Side-chain substitutions in a minibinder against a DUF669 domain-containing protein

A binder for this site on a DUF669 domain-containing protein from Bacillota must accommodate mixed chemistry. Across strands, loops and a helical segment, aromatic and methionine side chains lie among lysines, arginines and glutamates, so nonpolar surface has to be covered without leaving a charge buried and unpaired. All structures and binding outcomes described here are computed predictions, and none comes from an assay.

Target sequence: MEVMDREFGWDDVIQKDSEFIILPEGDYDFKVESFERERFNGSEKMPPCNVAIVKIRIDDTATGQSAFVNHRLMLHSRCEWSLSEFFAGIGQKKKGEQLKMNWQMVPGSTGRCKLGIRTYNGNEYNEIKKFYPKDPSYNQKSHAGGGYTAGQF

Starting binder sequence: GVEAEYEEAERLYQQAPPNEEAELLLQFAKSEMKSGGDPETVMQIFREFKAILEELLREEEAAARRQ

Here is the predicted structure of the unmutated complex.
């Protein structure tokens, strides 16, 4: 649930720290805060295409702190698997159905993801390992020992 | 197989400075692998990925020597 913005009174309690935090690896609820458009001009092995930079926010309910991850998505048919995973993760994509991507609805979308840690030169960064599909259509397959069990009735 | 090479590529990525092209290339390779792409094409992408990482490390070493 998103908290509406408001004016603080002079004596209000603040909770949020001004520092970036790194969350332990694991599964988290996320919210897409925003996205930006970028152009990738290609490389020897990668065709040129547009890129969406999706800013993922993960609130840690135990501490009240938030982590942010900039996640890139290439808009190219050869990257359709990754696009499909993301849009399934925010509930736009339904299994077995075509999707016209609705970027206007991407900010504010929510879902669950697997969060990892990337460590470089003594610094840690969170990264998205996968997006879990949100739509119930993904819960009707034969069980194959996936990450979580569908609620069936 | 190609999944083992992807796991190695992820491990190598953790040893390099953050880089947009390397990030995109790794994502591109993952998508090709998961889509059942041609194994030789996927392997060539990993070779380019490794070359980018090696260049980043060389640049980092050169910068350290210039101070």
């Amino acid at each position: 649930m998103e908290v509406m913005d408001r004016e603080f009174g002079w004596d209000d309690v603040i909770q949020k720290d001004s520092e970036f935090i790194i969350l332990p690896e694991g599964d988290y609820d996320f919210k897409v805060e925003s996205f930006e458009r970028e152009r990738f001009n290609g490389s020897e092995k990668m065709p040129p295409c547009n890129v969406a930079i999706v800013k993922i926010r993960i609130d840690d309910t135990a501490t009240g702190q938030s982590a942010f991850v900039n996640h890139r998505l290439m808009l190219h048919s050869r990257c359709e698997w990754s696009l499909s995973e993301f849009f399934a993760g925010i509930g736009q994509k339904k299994k077995g159905e075509q999707l016209k991507m609705n970027w206007q609805m991407v900010p504010g979308s929510t879902g669950r993801c697997k969060l990892g840690i990337r460590t470089y030169n003594g610094n840690e960064y969170n990264e998205i390992k996968k997006f879990y599909p949100k739509d119930p259509s993904y819960n009707q397959k034969s069980h194959a020992g996936g990450g979580y069990t569908a609620g069936q009735f | 197989g190609v999944e083992a090479e992807y796991e190695e590529a992820e491990r190598l990525y953790q040893q390099a400075p953050p880089n947009e092209e390397a990030e995109l290339l790794l994502q591109f390779a993952k998508s090709e692998m998961k889509s059942g792409g041609d194994p030789e094409t996927v392997m060539q992408i990993f070779r380019e990925f490794k070359a980018i990482l090696e260049e980043l490390l060389r640049e980092e070493e050169a910068a350290a020597r210039r101070q």

The binder is a helical protein of 67 residues, and its starting form cannot be placed on the target with confidence. Each variant is built on and compared with the template, meaning the most favorable design up to that point. All substitutions are in the binder.

Phe28→Tyr, in helix 2, is predicted to roughly preserve affinity for the target. The substitution adds a hydroxyl to the aromatic ring, but neither design adopts a reliable binding mode, so the comparison says little about this position. The starting sequence remains the template.

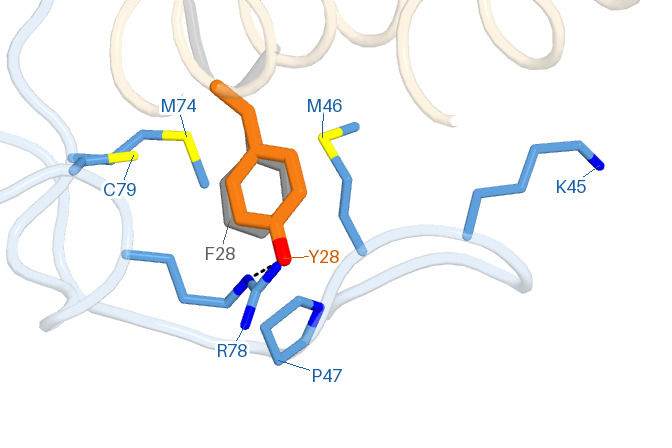
Phe28→Tyr with target Met46, Pro47, Met74 and Arg78, showing the old side chain in gray, the new one in orange and target residues in blue. Dashes in these pictures mark polar contacts in a single prediction; the discussion ignores those that don't recur across predictions.

For Gln14→Glu, in helix 1, the predicted verdict is improved binding. The complex now has a defined arrangement, in which Glu14 forms a salt bridge with target Lys129 and a main-chain hydrogen bond with target Thr119. Glutamate is close to glutamine in size but carries a negative charge, and pairing with the lysine plausibly outweighs repulsion from nearby target Glu127. Glu14 is carried forward.

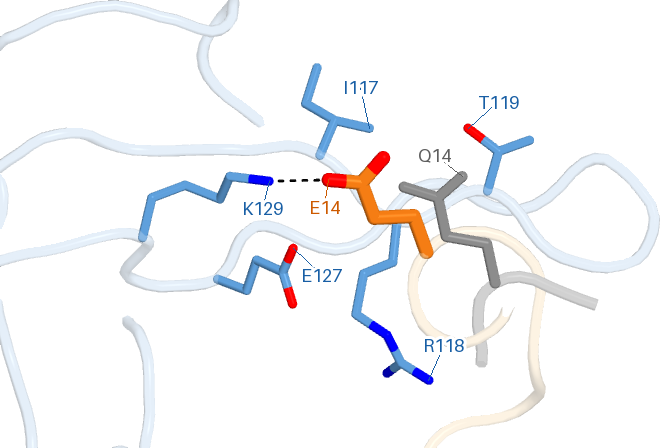
Gln14→Glu with target Thr119, Glu127 and Lys129.

Gln15→Arg, at the next position in helix 1, weakens predicted binding. Glutamine and arginine both only graze target Thr119 and Tyr120, so the added positive charge finds no partner. The contacts do not account for the decline, and the template keeps Gln15.

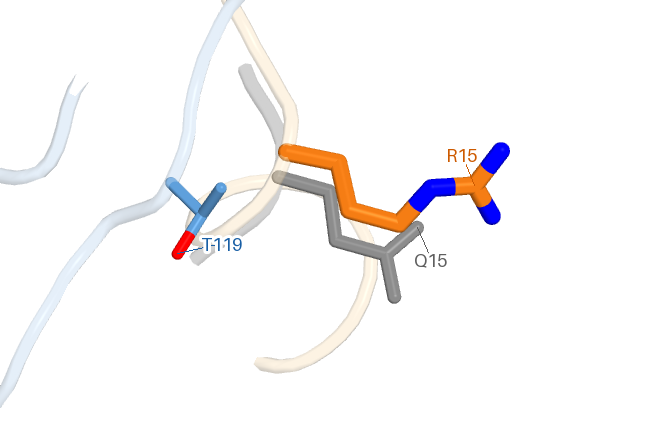
Gln15→Arg with target Thr119.

With Lys30→Arg, in helix 2, predicted affinity goes down. Lys30 makes glancing contact with target Trp81 and Lys129, whereas the arginine variant can no longer be placed reliably. Since the charge is conserved, the bulkier guanidinium group may be the difficulty. Lys30 stays.

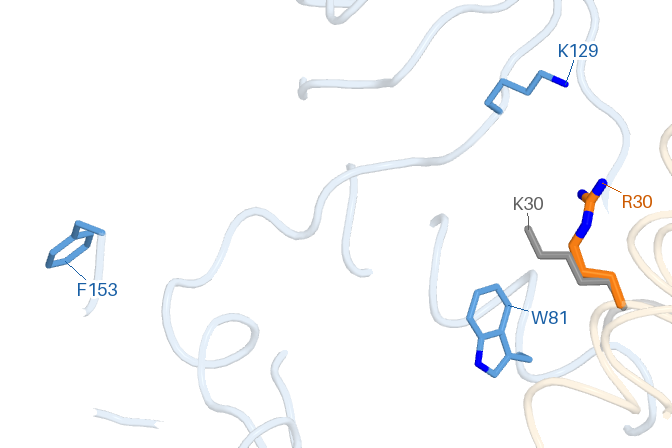
Lys30→Arg with target Trp81, Lys129 and Phe153.

The Leu25→Arg variant is predicted to be an impaired binder. Leu25, in helix 2, rests against Met46 in a target loop, and with arginine the binding mode becomes uncertain. A charged group is probably a poor replacement for a hydrocarbon surface facing methionine. The substitution is dropped.

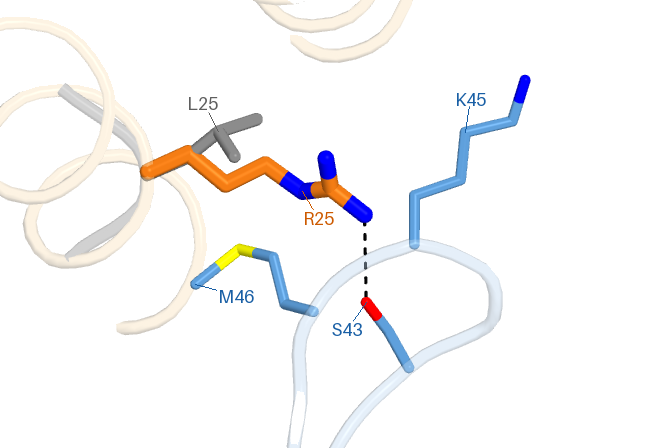
Leu25→Arg with target Ser43, Lys45 and Met46.

The change Ala51→Glu, in helix 3, leaves the modelled hold on the target neither appreciably tighter nor looser. Neither residue has a persistent contact with the target, which is consistent with a position that tolerates a larger, charged side chain. The template is unchanged.

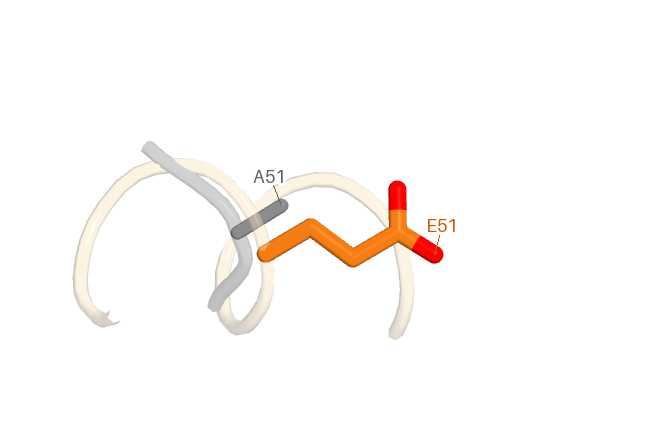
Ala51→Glu, with no target residue near enough to be drawn.

Pro18→Ser with Leu25→Glu is predicted to reduce affinity sharply relative to the template. Pro18, in the loop between helices 1 and 2, lightly brushes target Arg118 and Tyr125, while Leu25 lies on target Met46. The variant has no dependable placement. Serine may loosen the loop, and glutamate puts a charge at a nonpolar contact, but their effects cannot be separated. Neither is kept.

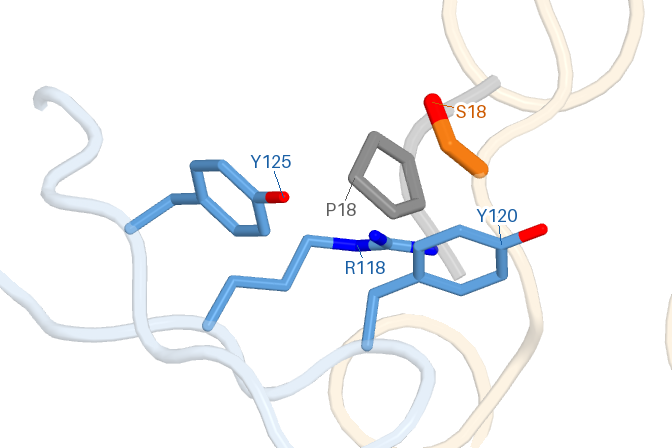
Pro18→Ser with target Arg118, Tyr120 and Tyr125.

For Pro17→Val with Glu23→Asp, the computed verdict is much worse binding. In the template, the ring of loop residue Pro17 sits against target Tyr120. Glu23, in helix 2, lies along target Arg72, forming a salt bridge with its side chain and a hydrogen bond with its backbone. The variant loses its defined binding mode. Aspartate, one methylene shorter, may be unable to reach both groups, and valine lacks the backbone restraint of proline. Either could be responsible, and both are discarded.

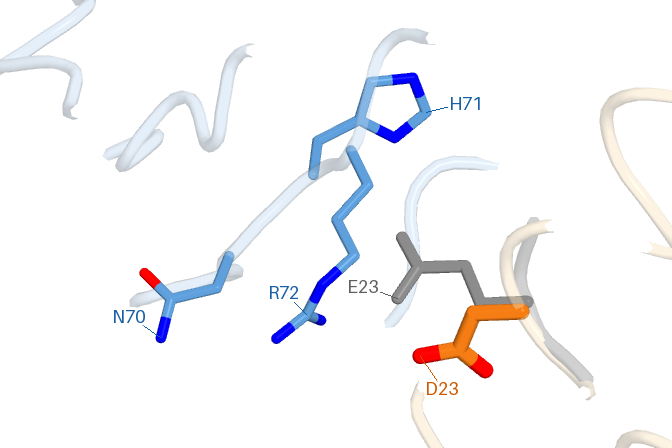
Glu23→Asp with target Asn70, His71 and Arg72.

Phe28→Met strengthens predicted binding. Phenylalanine at this helix 2 position contacts target Met46, Pro47, Met74, Arg78 and Cys79. Methionine retains Met46, Arg78 and Cys79, and binder Ser31 gains a hydrogen bond to the backbone of target Ser82. The side chain itself touches less of the target, so the benefit may come from a flexible nonpolar chain letting the helix settle better than a rigid ring does. Met28 enters the template.

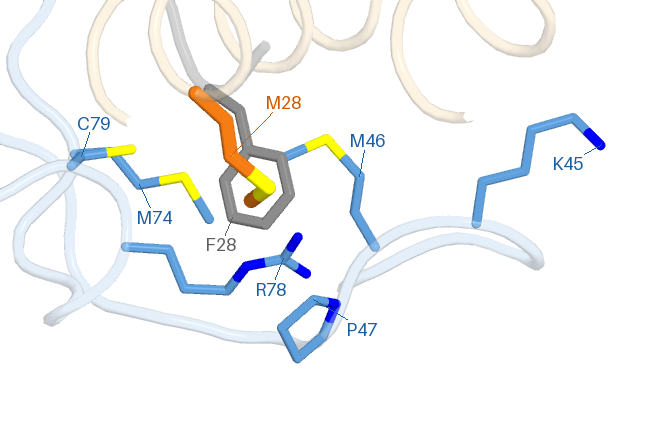
Phe28→Met with target Met46, Pro47, Met74, Arg78 and Cys79.

With Glu32→Gln, in helix 2, predicted affinity stays about level. The salt bridge from Glu32 to target Arg78 gives way to a hydrogen bond from glutamine to the backbone of the same residue. One polar interaction appears to compensate for the other, and the template retains Glu32.

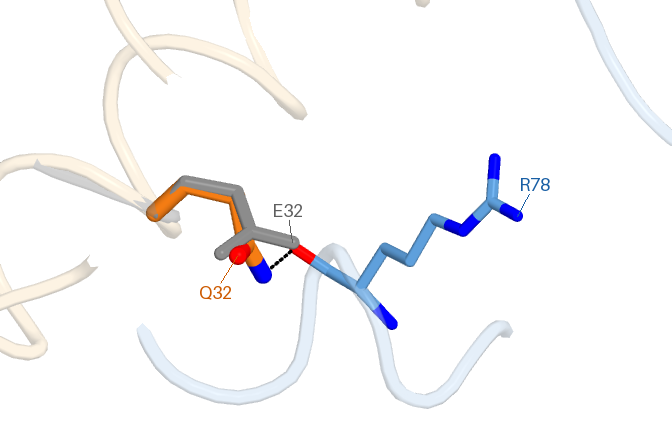
Glu32→Gln with target Arg78.

The variant combining Pro17→Ile and Ile52→Asp is predicted to be a severely impaired binder. In the template, Pro17 meets target Tyr120 and Ile52, in helix 3, leans on target Lys45. The variant yields no trustworthy complex. Aspartate could in principle pair with lysine, but it gives up nonpolar surface and is less favorable in a helix. Both replacements of Pro17 accompany large losses, although neither is examined alone. The pair is not adopted.

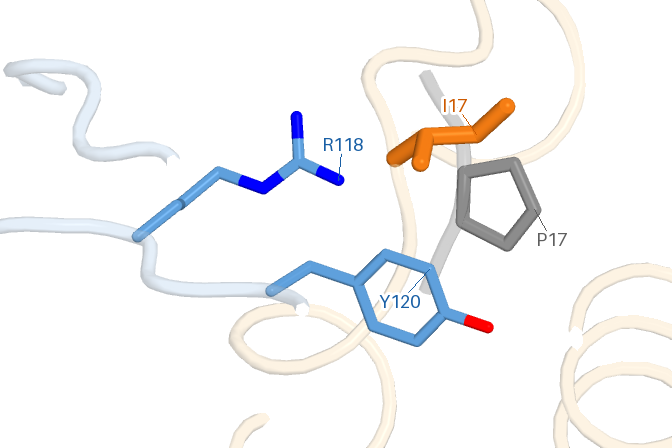
Pro17→Ile with target Arg118 and Tyr120.

The change Thr41→Glu with Glu48→Gln, both in helix 3, tightens the modelled hold on the target. Thr41 has only marginal contact with target Arg78, and Glu41 has no lasting partner on the target. Residue 48 lies against target Lys45 both before and after. Elsewhere, binder Glu21 gains contact with target Phe40, and binder Ser31 with target Trp81. This suggests a small adjustment in how helix 2 is seated, which cannot be credited to either substitution alone. Both are carried forward.

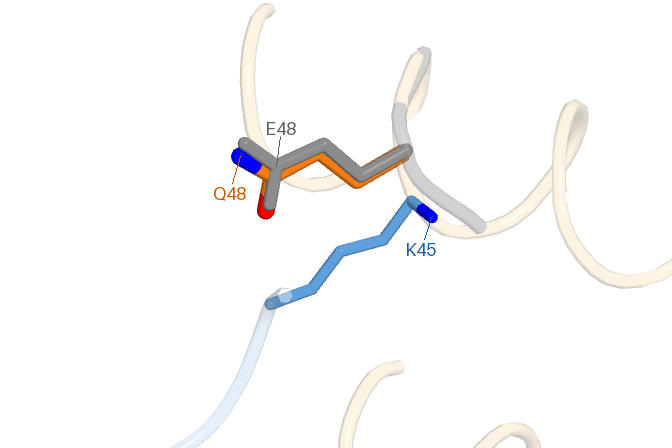
Glu48→Gln with target Lys45.

Ile52→Leu is predicted to enhance affinity over this template. Both isomers lie against target Lys45, while binder Lys30 and Ser31 lose their contacts with target Trp81, so the contacts offer no clear explanation. Leucine remains nonpolar and, lacking a branch at the β-carbon, may suit helix 3 better. Leu52 joins the template.

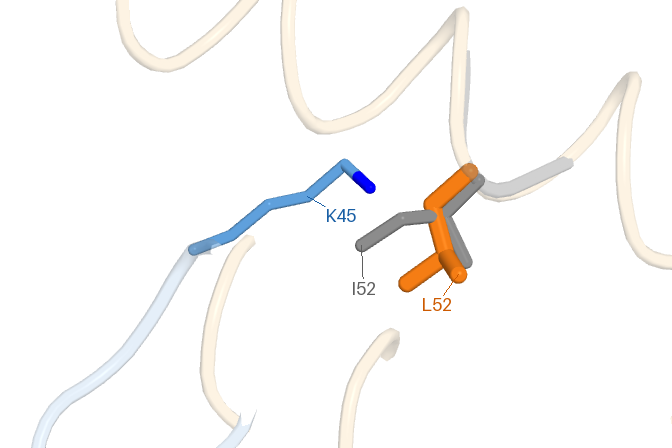
Ile52→Leu with target Lys45.

For Gln15→Arg, now on the updated template, the predicted verdict is steady binding. Both side chains again only skim target Thr119 and Tyr120. The earlier penalty therefore seems to depend on the surrounding design, though arginine offers no advantage in either setting. Gln15 is retained.

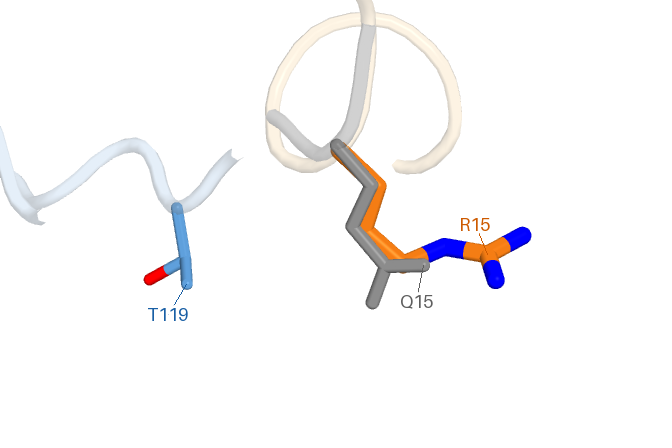
Gln15→Arg with target Thr119.

Glu32→Gln, also repeated on this template, leaves predicted binding essentially unchanged. Both residues lie against target Arg78, and the salt bridge is again exchanged for a hydrogen bond to its backbone. Binder Lys30 regains contact with target Trp81, while binder Glu14 comes near the similarly charged target Glu25. A negative charge at position 32 appears dispensable, but with no gain the template keeps Glu32.

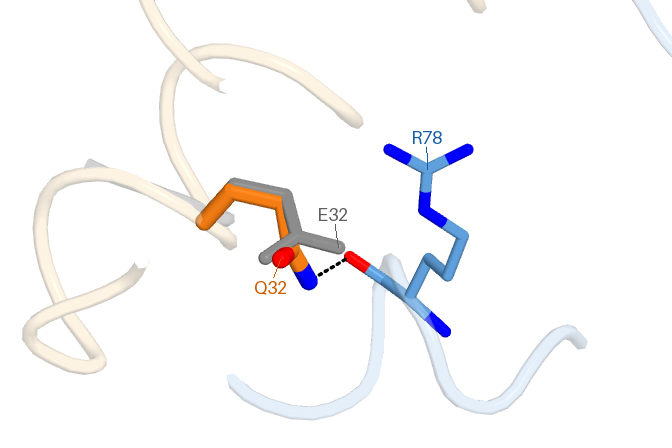
Glu32→Gln with target Arg78.

With Leu25→Ala, predicted affinity falls. Alanine still touches target Met46, but the neighboring contacts rearrange: binder Leu24 loses Met46, binder Glu21 picks it up, and binder Met28 reaches target Pro47. A methyl group probably covers the methionine less well than leucine does, which suggests that size matters here as well as nonpolar character. Leu25 stays.

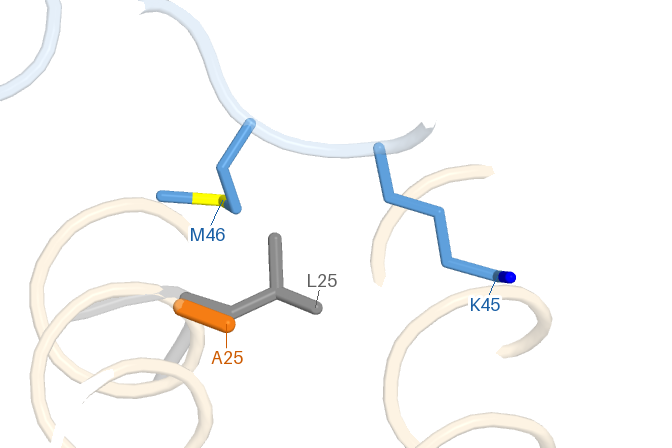
Leu25→Ala with target Lys45 and Met46.

The variant carrying Leu25→Asp and Gln27→Asp is predicted to be a far poorer binder. In the template, Leu25 covers target Met46, while Gln27, also in helix 2, hydrogen bonds to the backbone of target Arg72 and Met74 and touches target Ser82. With the aspartates, the binding mode is no longer defined. Aspartate is too polar to mimic leucine, and it lacks the reach and the hydrogen-bond donor of glutamine. The loss cannot be apportioned between them, and neither is kept.

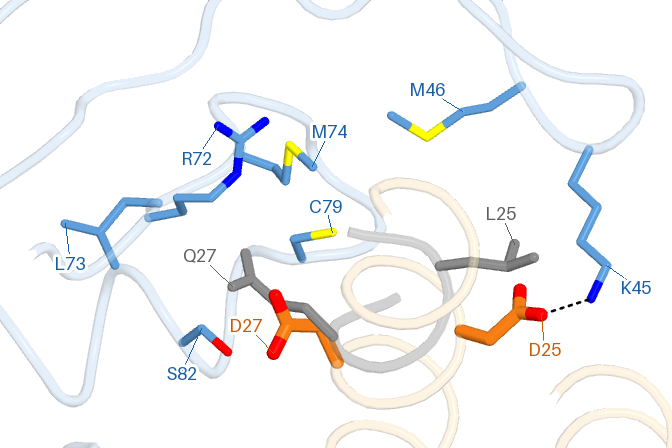
Leu25→Asp and Gln27→Asp with target Met46, Arg72, Met74 and Ser82.

The best design overall carries Gln14→Glu, Phe28→Met, Thr41→Glu, Glu48→Gln and Ile52→Leu. It is predicted to bind far better than the starting sequence, and its interface is modelled with confidence.

Final binder sequence: GVEAEYEEAERLYEQAPPNEEAELLLQMAKSEMKSGGDPEEVMQIFRQFKALLEELLREEEAAARRQ

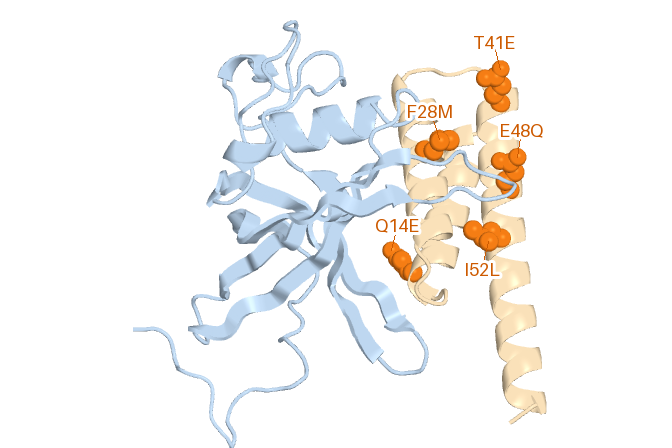
The final complex, with the target in pale blue, the binder in pale orange and the side chains that differ from the start as orange spheres.

The predictions favor a binder that lays nonpolar side chains from helix 2 over the target's methionines. Leu24 spans target Phe40, Met46, Val51, Arg72 and Met74, and Leu25 adds to the cover of Met46. Flexible Met28, preferred over phenylalanine, meets target Met46, Met74, Arg78 and Cys79 in the final model. In the binder's loop, Pro17 and Pro18 rest on target Tyr120, and in helix 3 leucine is preferred to isoleucine at position 52, against target Lys45.

Around these contacts, the predictions favor polar side chains long enough to reach their partners. An acid at position 14, paired with target Lys129, has the most direct support. The final model also pairs binder Glu10 with that lysine, Glu20 and Glu23 with target Arg72, and Glu55 with target Lys45. Binder Gln27 bonds to the target backbone and Ser31 to target Ser82, while position 32 accepts glutamate or glutamine beside target Arg78.

The predictions argue against a charged or very small residue at position 25 and against arginine at position 30, and they show no benefit from arginine at 15. Replacing the loop prolines or introducing aspartate at 23, 27 or 52 also looks unfavorable, although that evidence comes only from paired substitutions.